Researcher: The target is large ribosomal subunit protein eL33 from a Thermoprotei archaeon: MEQKIKTLIGLRGYILSFRRGGGGDYPKQVLIKFPNINNYKEAARLLGRKVVWRNNKGNEIRGVIRRLHGKKGVVVAYFRKPLPGQALGTEVFIVG

The starting design is a 90-residue minibinder: DPELDRIYAKLGAVMAPIADEAGSKKEMRRIFRERYADTKRRVIRGEASDEERRVYARALRNLGMKDPRIPFDDPDWEEDEDEDEDDDDQ

This is the structural model for those sequences.
């Protein structure tokens, strides 16, 4: 079975902020900064990639990078479940 | 939502090779225009599948290539004023 070669798997990013939806709190949408991803071109490689956030017990919440945000390499990921407020400033990882 | 997951997987398949080939955002736009010209025509004519249209429109918006003939159906999309206006016109 051939293993997929993805240079991005394991890449570490940090949650900068949550996005707010129109009618309430939607902490499923987060802005993520990956160190060394600093412009739109570099960030474009991340579109569609799967990410995870892990709590301190190792439980995972998965998300997908859906759009590029601005011109400094920030991306927006949508997670399958709301992240807790303590996720702000913590790590996410590319897993696929 | 498995359908949306598939659309974003295909978006990644469109964008990553272009990003790897290009030296700049302008070059990404140029390559995208050339590589997906037939897709653009089919989307405008209503001849593309829903999936293909949705992938194409998302690639277009992420490249900042606004085209009023290309429908975009993401209600969560907010326009960012941080888009580089100097680079977006190419």
């Amino acid at each position: 079975m051939e293993q997929k070669i993805k240079t991005l798997i394991g890449l570490r990013g940090y949650i900068l902020s949550f996005r707010r939806g129109g009618g309430g709190d939607y902490p499923k949408q987060v802005l993520i900064k990956f160190p060394n991803i600093n412009n739109y071109k570099e960030a474009a490689r991340l579109l569609g990639r799967k990410v995870v956030w892990r709590n301190n017990k190792g439980n995972e919440i998965r998300g997908v990078i859906r759009r590029l945000h601005g011109k400094k390499g920030v991306v927006v990921a949508y997670f399958r479940k709301p992240l807790p407020g303590q996720a702000l400033g913590t790590e996410v990882f590319i897993v696929g | 939502d498995p359908e949306l997951d598939r659309i974003y997987a295909k978006l990644g398949a469109v964008m990553a090779p272009i990003a790897d080939e290009a030296g700049s955002k302008k070059e990404m736009r140029r390559i995208f225009r050339e590589r997906y010209a037939d897709t653009k025509r089919r989307v405008i004519r209503g001849e593309a599948s829903d999936e293909e249209r949705r992938v194409y429109a998302r690639a277009l918006r992420n490249l900042g290539m606004k085209d009023p003939r290309i429908p975009f159906d993401d209600p969560d999309w907010e326009e960012d004023e941080d888009e580089d206006e100097d680079d977006d016109d190419q």

Where does it sit?

Modeller: Its first helix lies across target Leu47, Val64 and Arg66, its second and third meet target Tyr40, and its acidic tail reaches target Arg19 and Arg67. Every structure and outcome here is computed, not measured.

Researcher: Taking that design as the current lead, does binding survive the substitutions D20E/M28W/D76W intact?

Modeller: No, predicted binding weakens greatly, leaving no reliable pose. Originally, binder Asp20 pairs with target Arg45, Met28 rests against target Lys41, and Asp76 against target Tyr78. Two bulky tryptophans may crowd the interface, but the three changes cannot be separated.

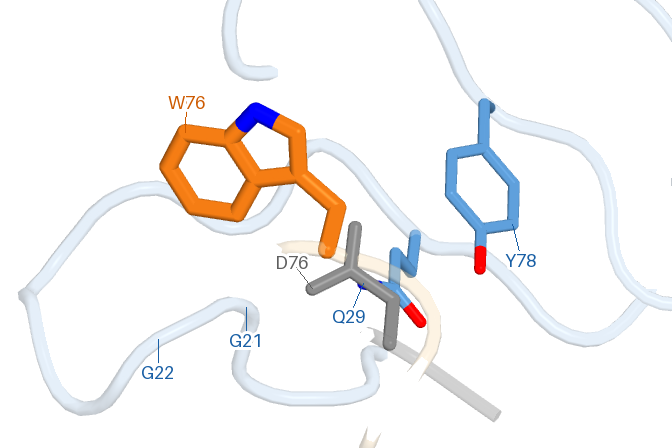
D76W near target Gln29 and Tyr78, with the old side chain gray, the new one orange and target residues blue. Only one of the repeated predictions is pictured each time, with dashes for its possible hydrogen bonds; the text counts only contacts that most of the models share.

Researcher: Describe the binding consequence of D20Y/E78R.

Modeller: Decline, as predicted. Binder Tyr20 touches target Arg45 without the former salt bridge. Binder Arg78 makes backbone hydrogen bonds and meets target Tyr26, but loses the bridge to target Arg19. This basic surface probably prefers acidic partners.

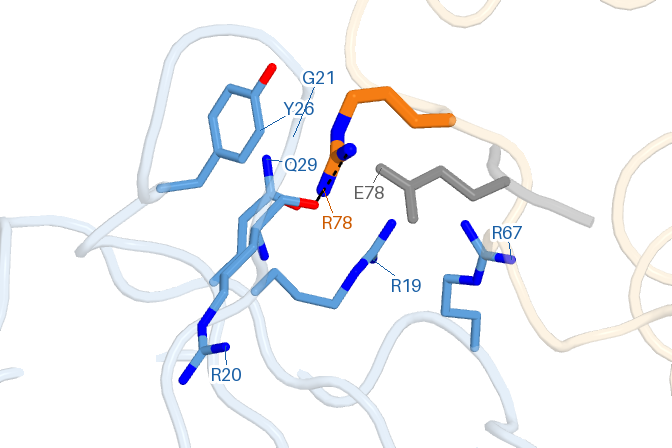
E78R with target Arg19, Tyr26 and Arg67.

Researcher: True or false: L11S/A19D/K25R would cost some binding.

Modeller: True, a large loss is predicted, with no dependable placement. Binder Leu11 ordinarily covers target Leu47, which a small, polar serine would do poorly. Binder Ala19 and Lys25, beside target Lys41 and Tyr40 respectively, change too, so the cause is uncertain.

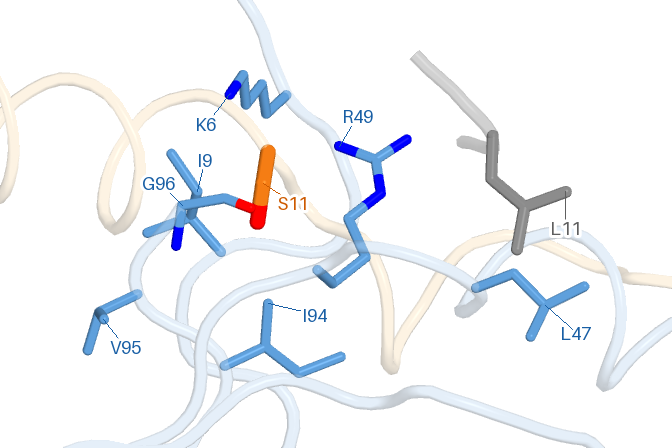
L11S laid onto the earlier pose, near target Leu47 and Arg49.

Researcher: Estimate whether L4I/N62F improves, impairs or maintains binding.

Modeller: Likely impairs it severely; the predicted pose becomes unreliable. Binder Asn62 hydrogen-bonds to target Tyr40 and the backbone of target Leu68, and phenylalanine lacks its polar amide. Isoleucine could also disturb binder Leu4's contact with target Arg66.

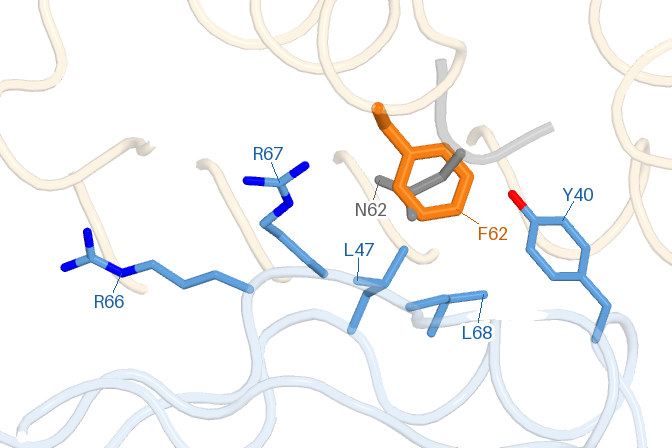
N62F among target Tyr40, Leu47 and Leu68.

Researcher: Is binding gained or reduced with M28T/N62D/L63K?

Modeller: Sharply reduced in the prediction, with no clear pose. Aspartate matches binder Asn62 in size but cannot donate a hydrogen bond to the target backbone. Threonine shortens binder residue 28 beside target Lys41, while lysine adds charge where binder Leu63 grazes target Tyr40. Each could contribute.

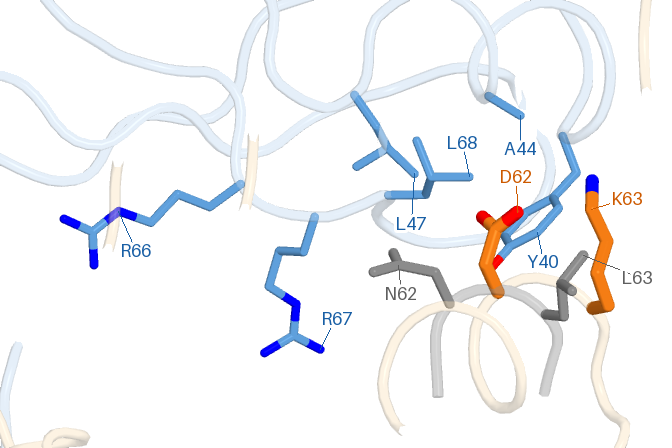
N62D/L63K laid onto the earlier pose, near target Tyr40 and Leu68.

Researcher: I'm thinking about K25E/D76E. Worth it?

Modeller: Probably, yes. A gain in binding is predicted, making this the current lead. Binder Glu25 keeps the contact with target Tyr40 and adds a salt bridge to target Lys71. The longer Glu76 pairs with target Arg66 and makes a backbone hydrogen bond with target Tyr78. Both plausibly exploit the target's positive charge.

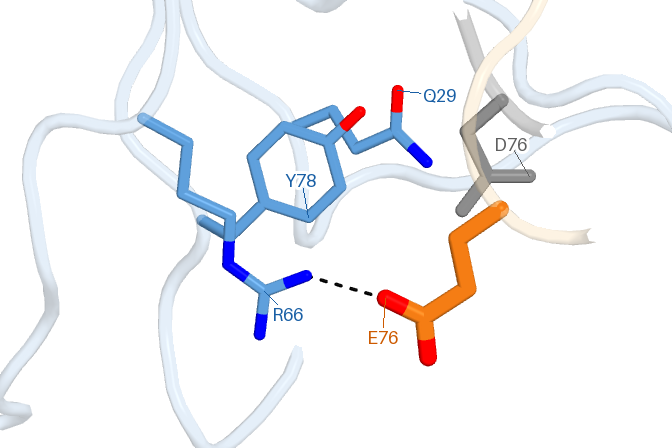
D76E with target Gln29, Arg66 and Tyr78.

Researcher: Does binding survive R29S/E85W intact?

Modeller: Yes, and it is predicted to improve, so both substitutions join the current lead. The pose shifts. Binder residue 85, previously without a lasting contact, now nestles among target Phe18, Arg19, Gln29, Val30, Leu31 and His69, a partly hydrophobic patch suited to a broad ring. Serine removes binder Arg29's positive charge from beside target Lys71, which may also help.

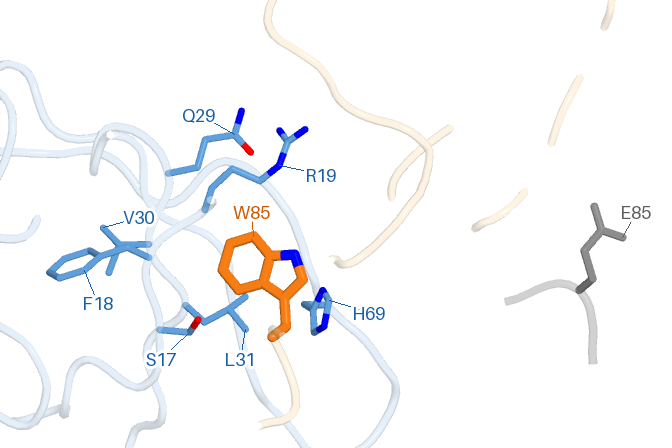
E85W near target Phe18, Leu31 and His69, with the old binder laid onto the new pose.

Researcher: A verdict on A16L/E76D/E81D?

Modeller: Improvement, by prediction, and this becomes the current lead. Where binder Ala16 only brushes target Arg45, leucine reaches Met1, Lys4 and Arg45. Binder Pro17 also meets target Met1, and Glu25 gains a hydrogen bond to the backbone of target Tyr40. The added packing may outweigh Asp76 losing its bonds to target Arg66, Gln29 and Tyr78. Binder residue 81 stays unengaged.

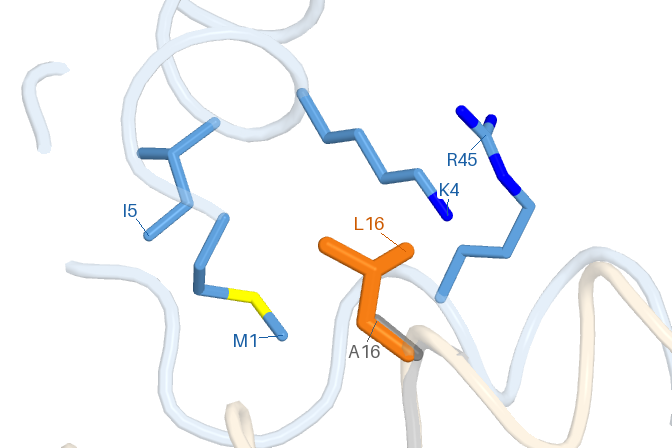
A16L with target Met1, Lys4 and Arg45.

Researcher: True or false: E25D/N62H would cost binding.

Modeller: True, the predicted loss is large and no trustworthy pose remains. Both binder positions hydrogen-bond with target Tyr40 in the current lead. Aspartate may be too short at 25, and histidine's ring may not fit where Asn62 does.

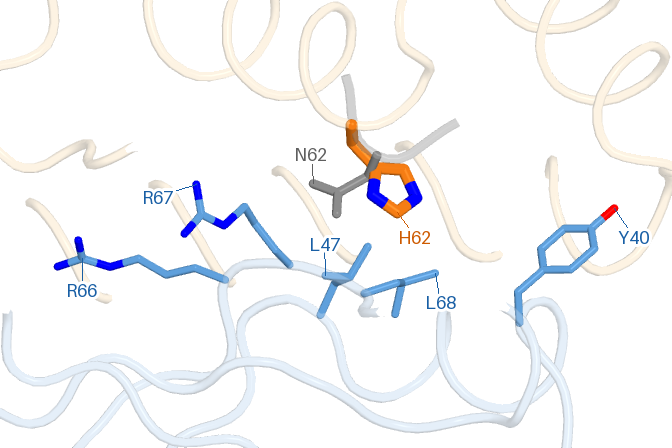
N62H among target Tyr40, Leu47 and Leu68.

Researcher: What is your estimate for G12N/M15L/D88S?

Modeller: It likely impairs binding greatly. Binder Asn12 adds a hydrogen bond to the backbone of target Leu47, which glycine only skims, but Leu15 largely loses methionine's packing on that residue. Binder Tyr8 leaves target Val64 and Pro17 leaves target Met1, suggesting that the first helix sits less well despite some new contacts. Binder residue 88 remains free.

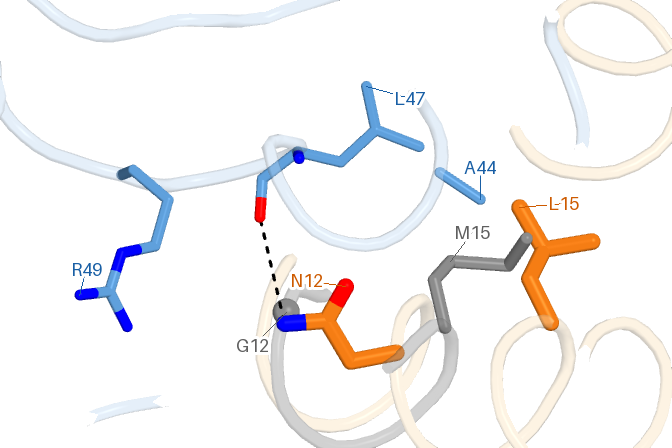
G12N/M15L near target Ala44, Leu47 and Arg49.

Researcher: Is binding gained or reduced with D20A/D84L?

Modeller: Greatly reduced, the prediction says. Binder Asp20 forms salt bridges with target Lys4 and Arg45, while Asp84 pairs with target Arg19 and bonds backbone to backbone with Arg20. Neither uncharged replacement holds a contact, and binder Leu16 and Pro17 leave target Met1. The charge pairs probably secure both regions.

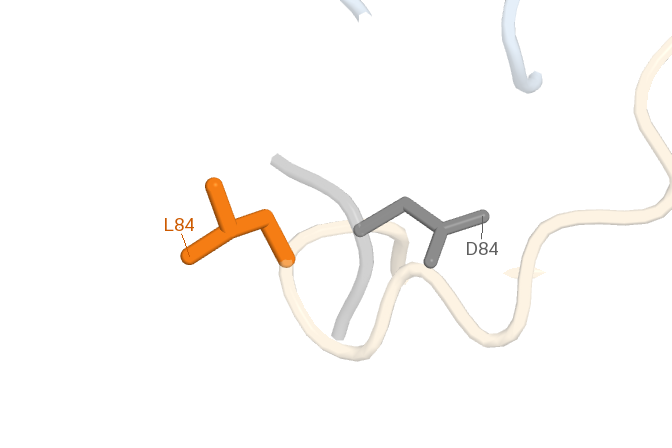
D84L with the old binder laid onto the new pose and no target residue close enough to draw.

Researcher: Would Y8H/D86H be worth it?

Modeller: Probably not; binding is predicted to fall. Binder His8 still lies against target Val64 and Arg66. His86 keeps touching target Arg20 and trades a backbone hydrogen bond with target Ser17 for one with Phe18. Such similar contacts do not explain the decline.

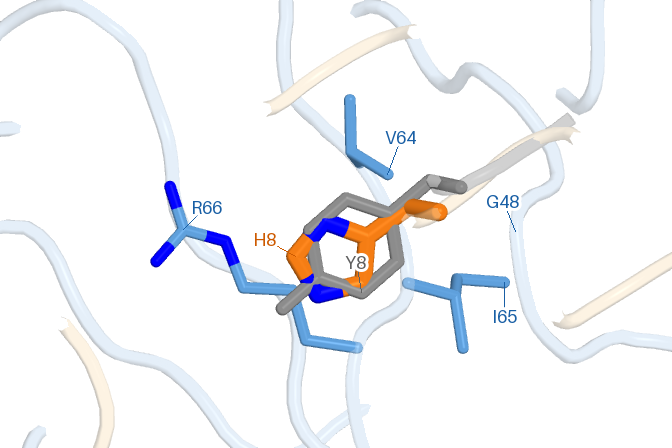
Y8H beside target Val64 and Arg66.

Researcher: Does binding survive Y8E/G12Q/N62D intact?

Modeller: No, predicted binding drops steeply and the placement is uncertain. The binder loses its ring against target Val64 and Arg66, gains bulk beside target Leu47, and again gives up the Asn62 amide. Extra negative charge, it seems, does not help everywhere.

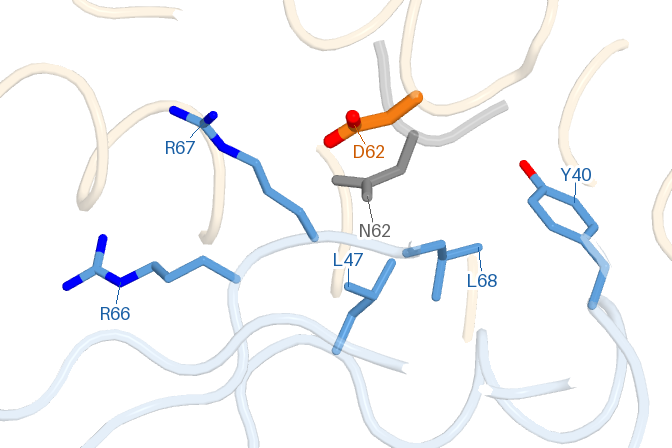
N62D with target Tyr40, Arg67 and Leu68.

Researcher: And P17A/W85E?

Modeller: Decline, as modelled. Binder Glu85 keeps none of tryptophan's contacts around target Phe18 and Leu31, and Ala17 lets go of target Met1. Salt bridges appear elsewhere, including binder Asp76 to target Arg66, but apparently cannot replace the lost packing.

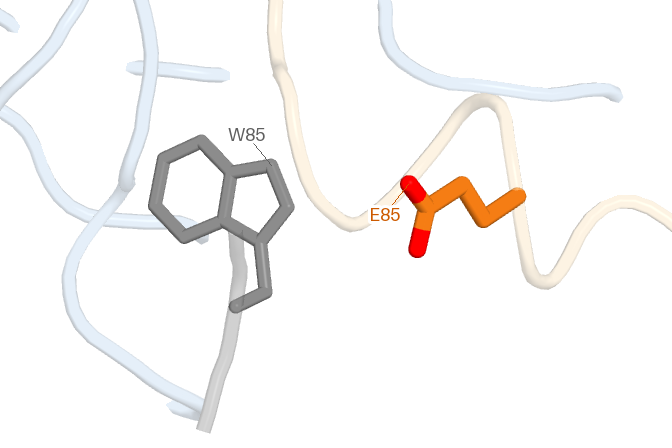
W85E with the old binder laid onto the new pose and no target residue near enough to show.

Researcher: True or false: L16A/E25K/W85E would cost binding.

Modeller: True, a loss is predicted, and the pose shifts. These restore three starting residues. Binder Ala16 only grazes target Arg45, Lys25 touches target Tyr40 without the hydrogen bond, and Glu85 has no stable partner. That supports the three earlier substitutions as a group without isolating any.

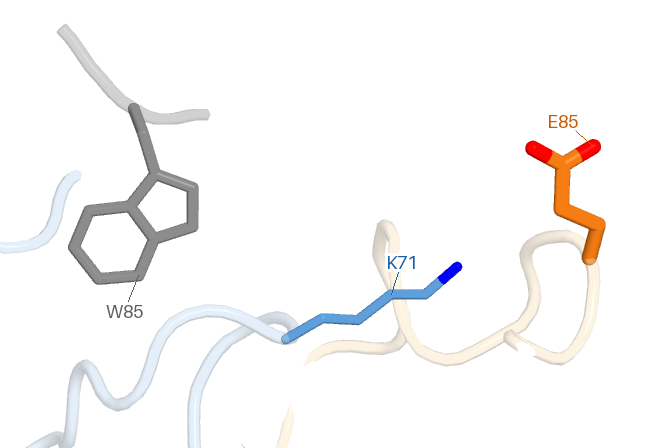
W85E with the old binder laid onto the new pose and target Lys71 drawn.

Researcher: Estimate the effect of Y8F/M28F.

Modeller: Binding is likely much impaired, with no convincing pose. Binder Met28 fits against target Tyr40, Lys41 and Ala44, where a rigid ring may sit poorly. Binder residue 8 loses only its hydroxyl beside target Val64 and Arg66, though that could matter too.

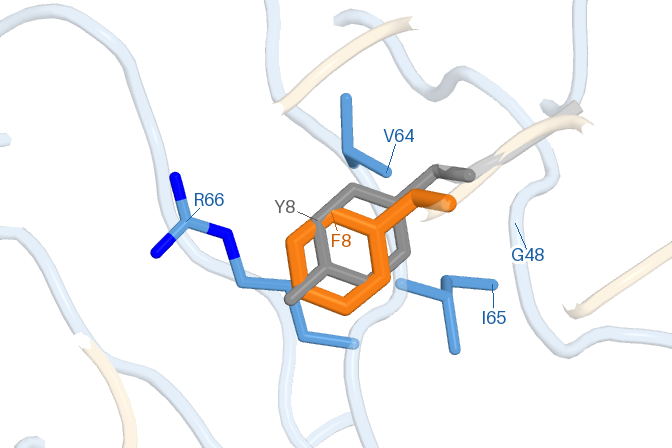
Y8F beside target Val64 and Arg66.

Researcher: Is binding gained or reduced with G12A/I31L/N62Q?

Modeller: Heavily reduced in the prediction, again without a reliable pose. Glutamine keeps binder Asn62's amide, but its extra length may misalign it with target Leu68. Alanine adds a methyl near target Leu47, and binder Ile31 has no lasting target contact, so any effect there is probably indirect.

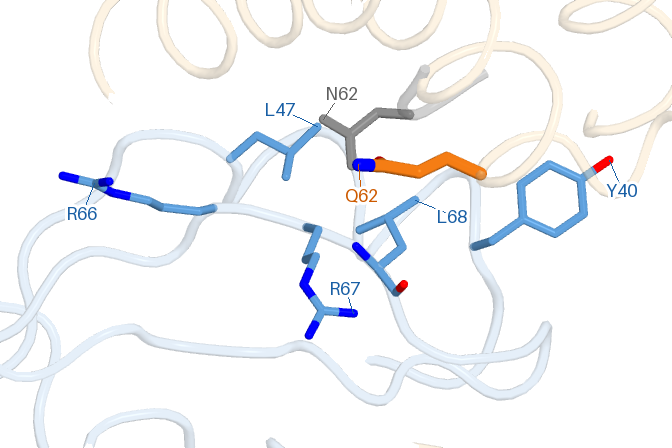
N62Q among target Tyr40, Leu47 and Leu68.

Researcher: Which design is best overall?

Modeller: The lead from the eighth trial, carrying A16L/K25E/R29S/E81D/E85W, with residue 76 back at aspartate. Its modelled interface is confident, and its predicted binding far better than at the start: DPELDRIYAKLGAVMLPIADEAGSEKEMSRIFRERYADTKRRVIRGEASDEERRVYARALRNLGMKDPRIPFDDPDWEEDDDEDWDDDDQ

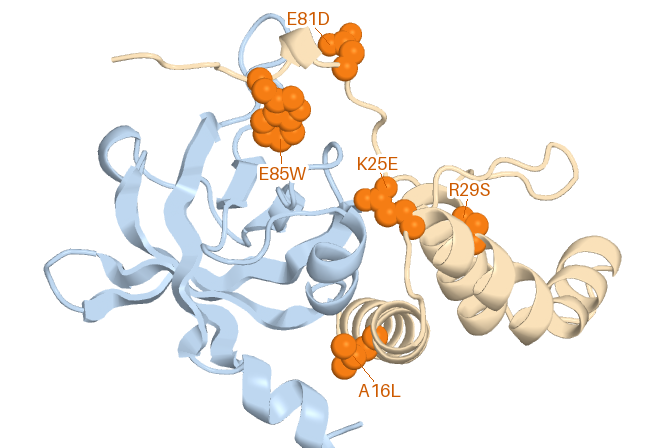
The final complex, with the target pale blue, the binder pale orange and side chains that differ from the start as orange spheres.

Researcher: So what does this target want from a binder?

Modeller: The predictions favor hydrophobic packing flanked by well-placed acids. On the binder, that means Tyr8 against target Val64 and Arg66, Leu11 and Met15 over target Leu47, Leu16 and Pro17 by target Met1, flexible Met28 by target Lys41, and Trp85 in the patch around target Phe18 and Leu31. Binder Asp20, Asp80 and Asp84 supply charge pairs, while Glu25, Asn62 and Glu78 supply hydrogen bonds.

They disfavor removing the acids facing target Arg19 and Arg45, putting positive charge near target Lys71, enlarging binder Gly12, or replacing binder Tyr8, Met28 or Asn62, even conservatively. Since every trial combines substitutions, each of these preferences remains an inference.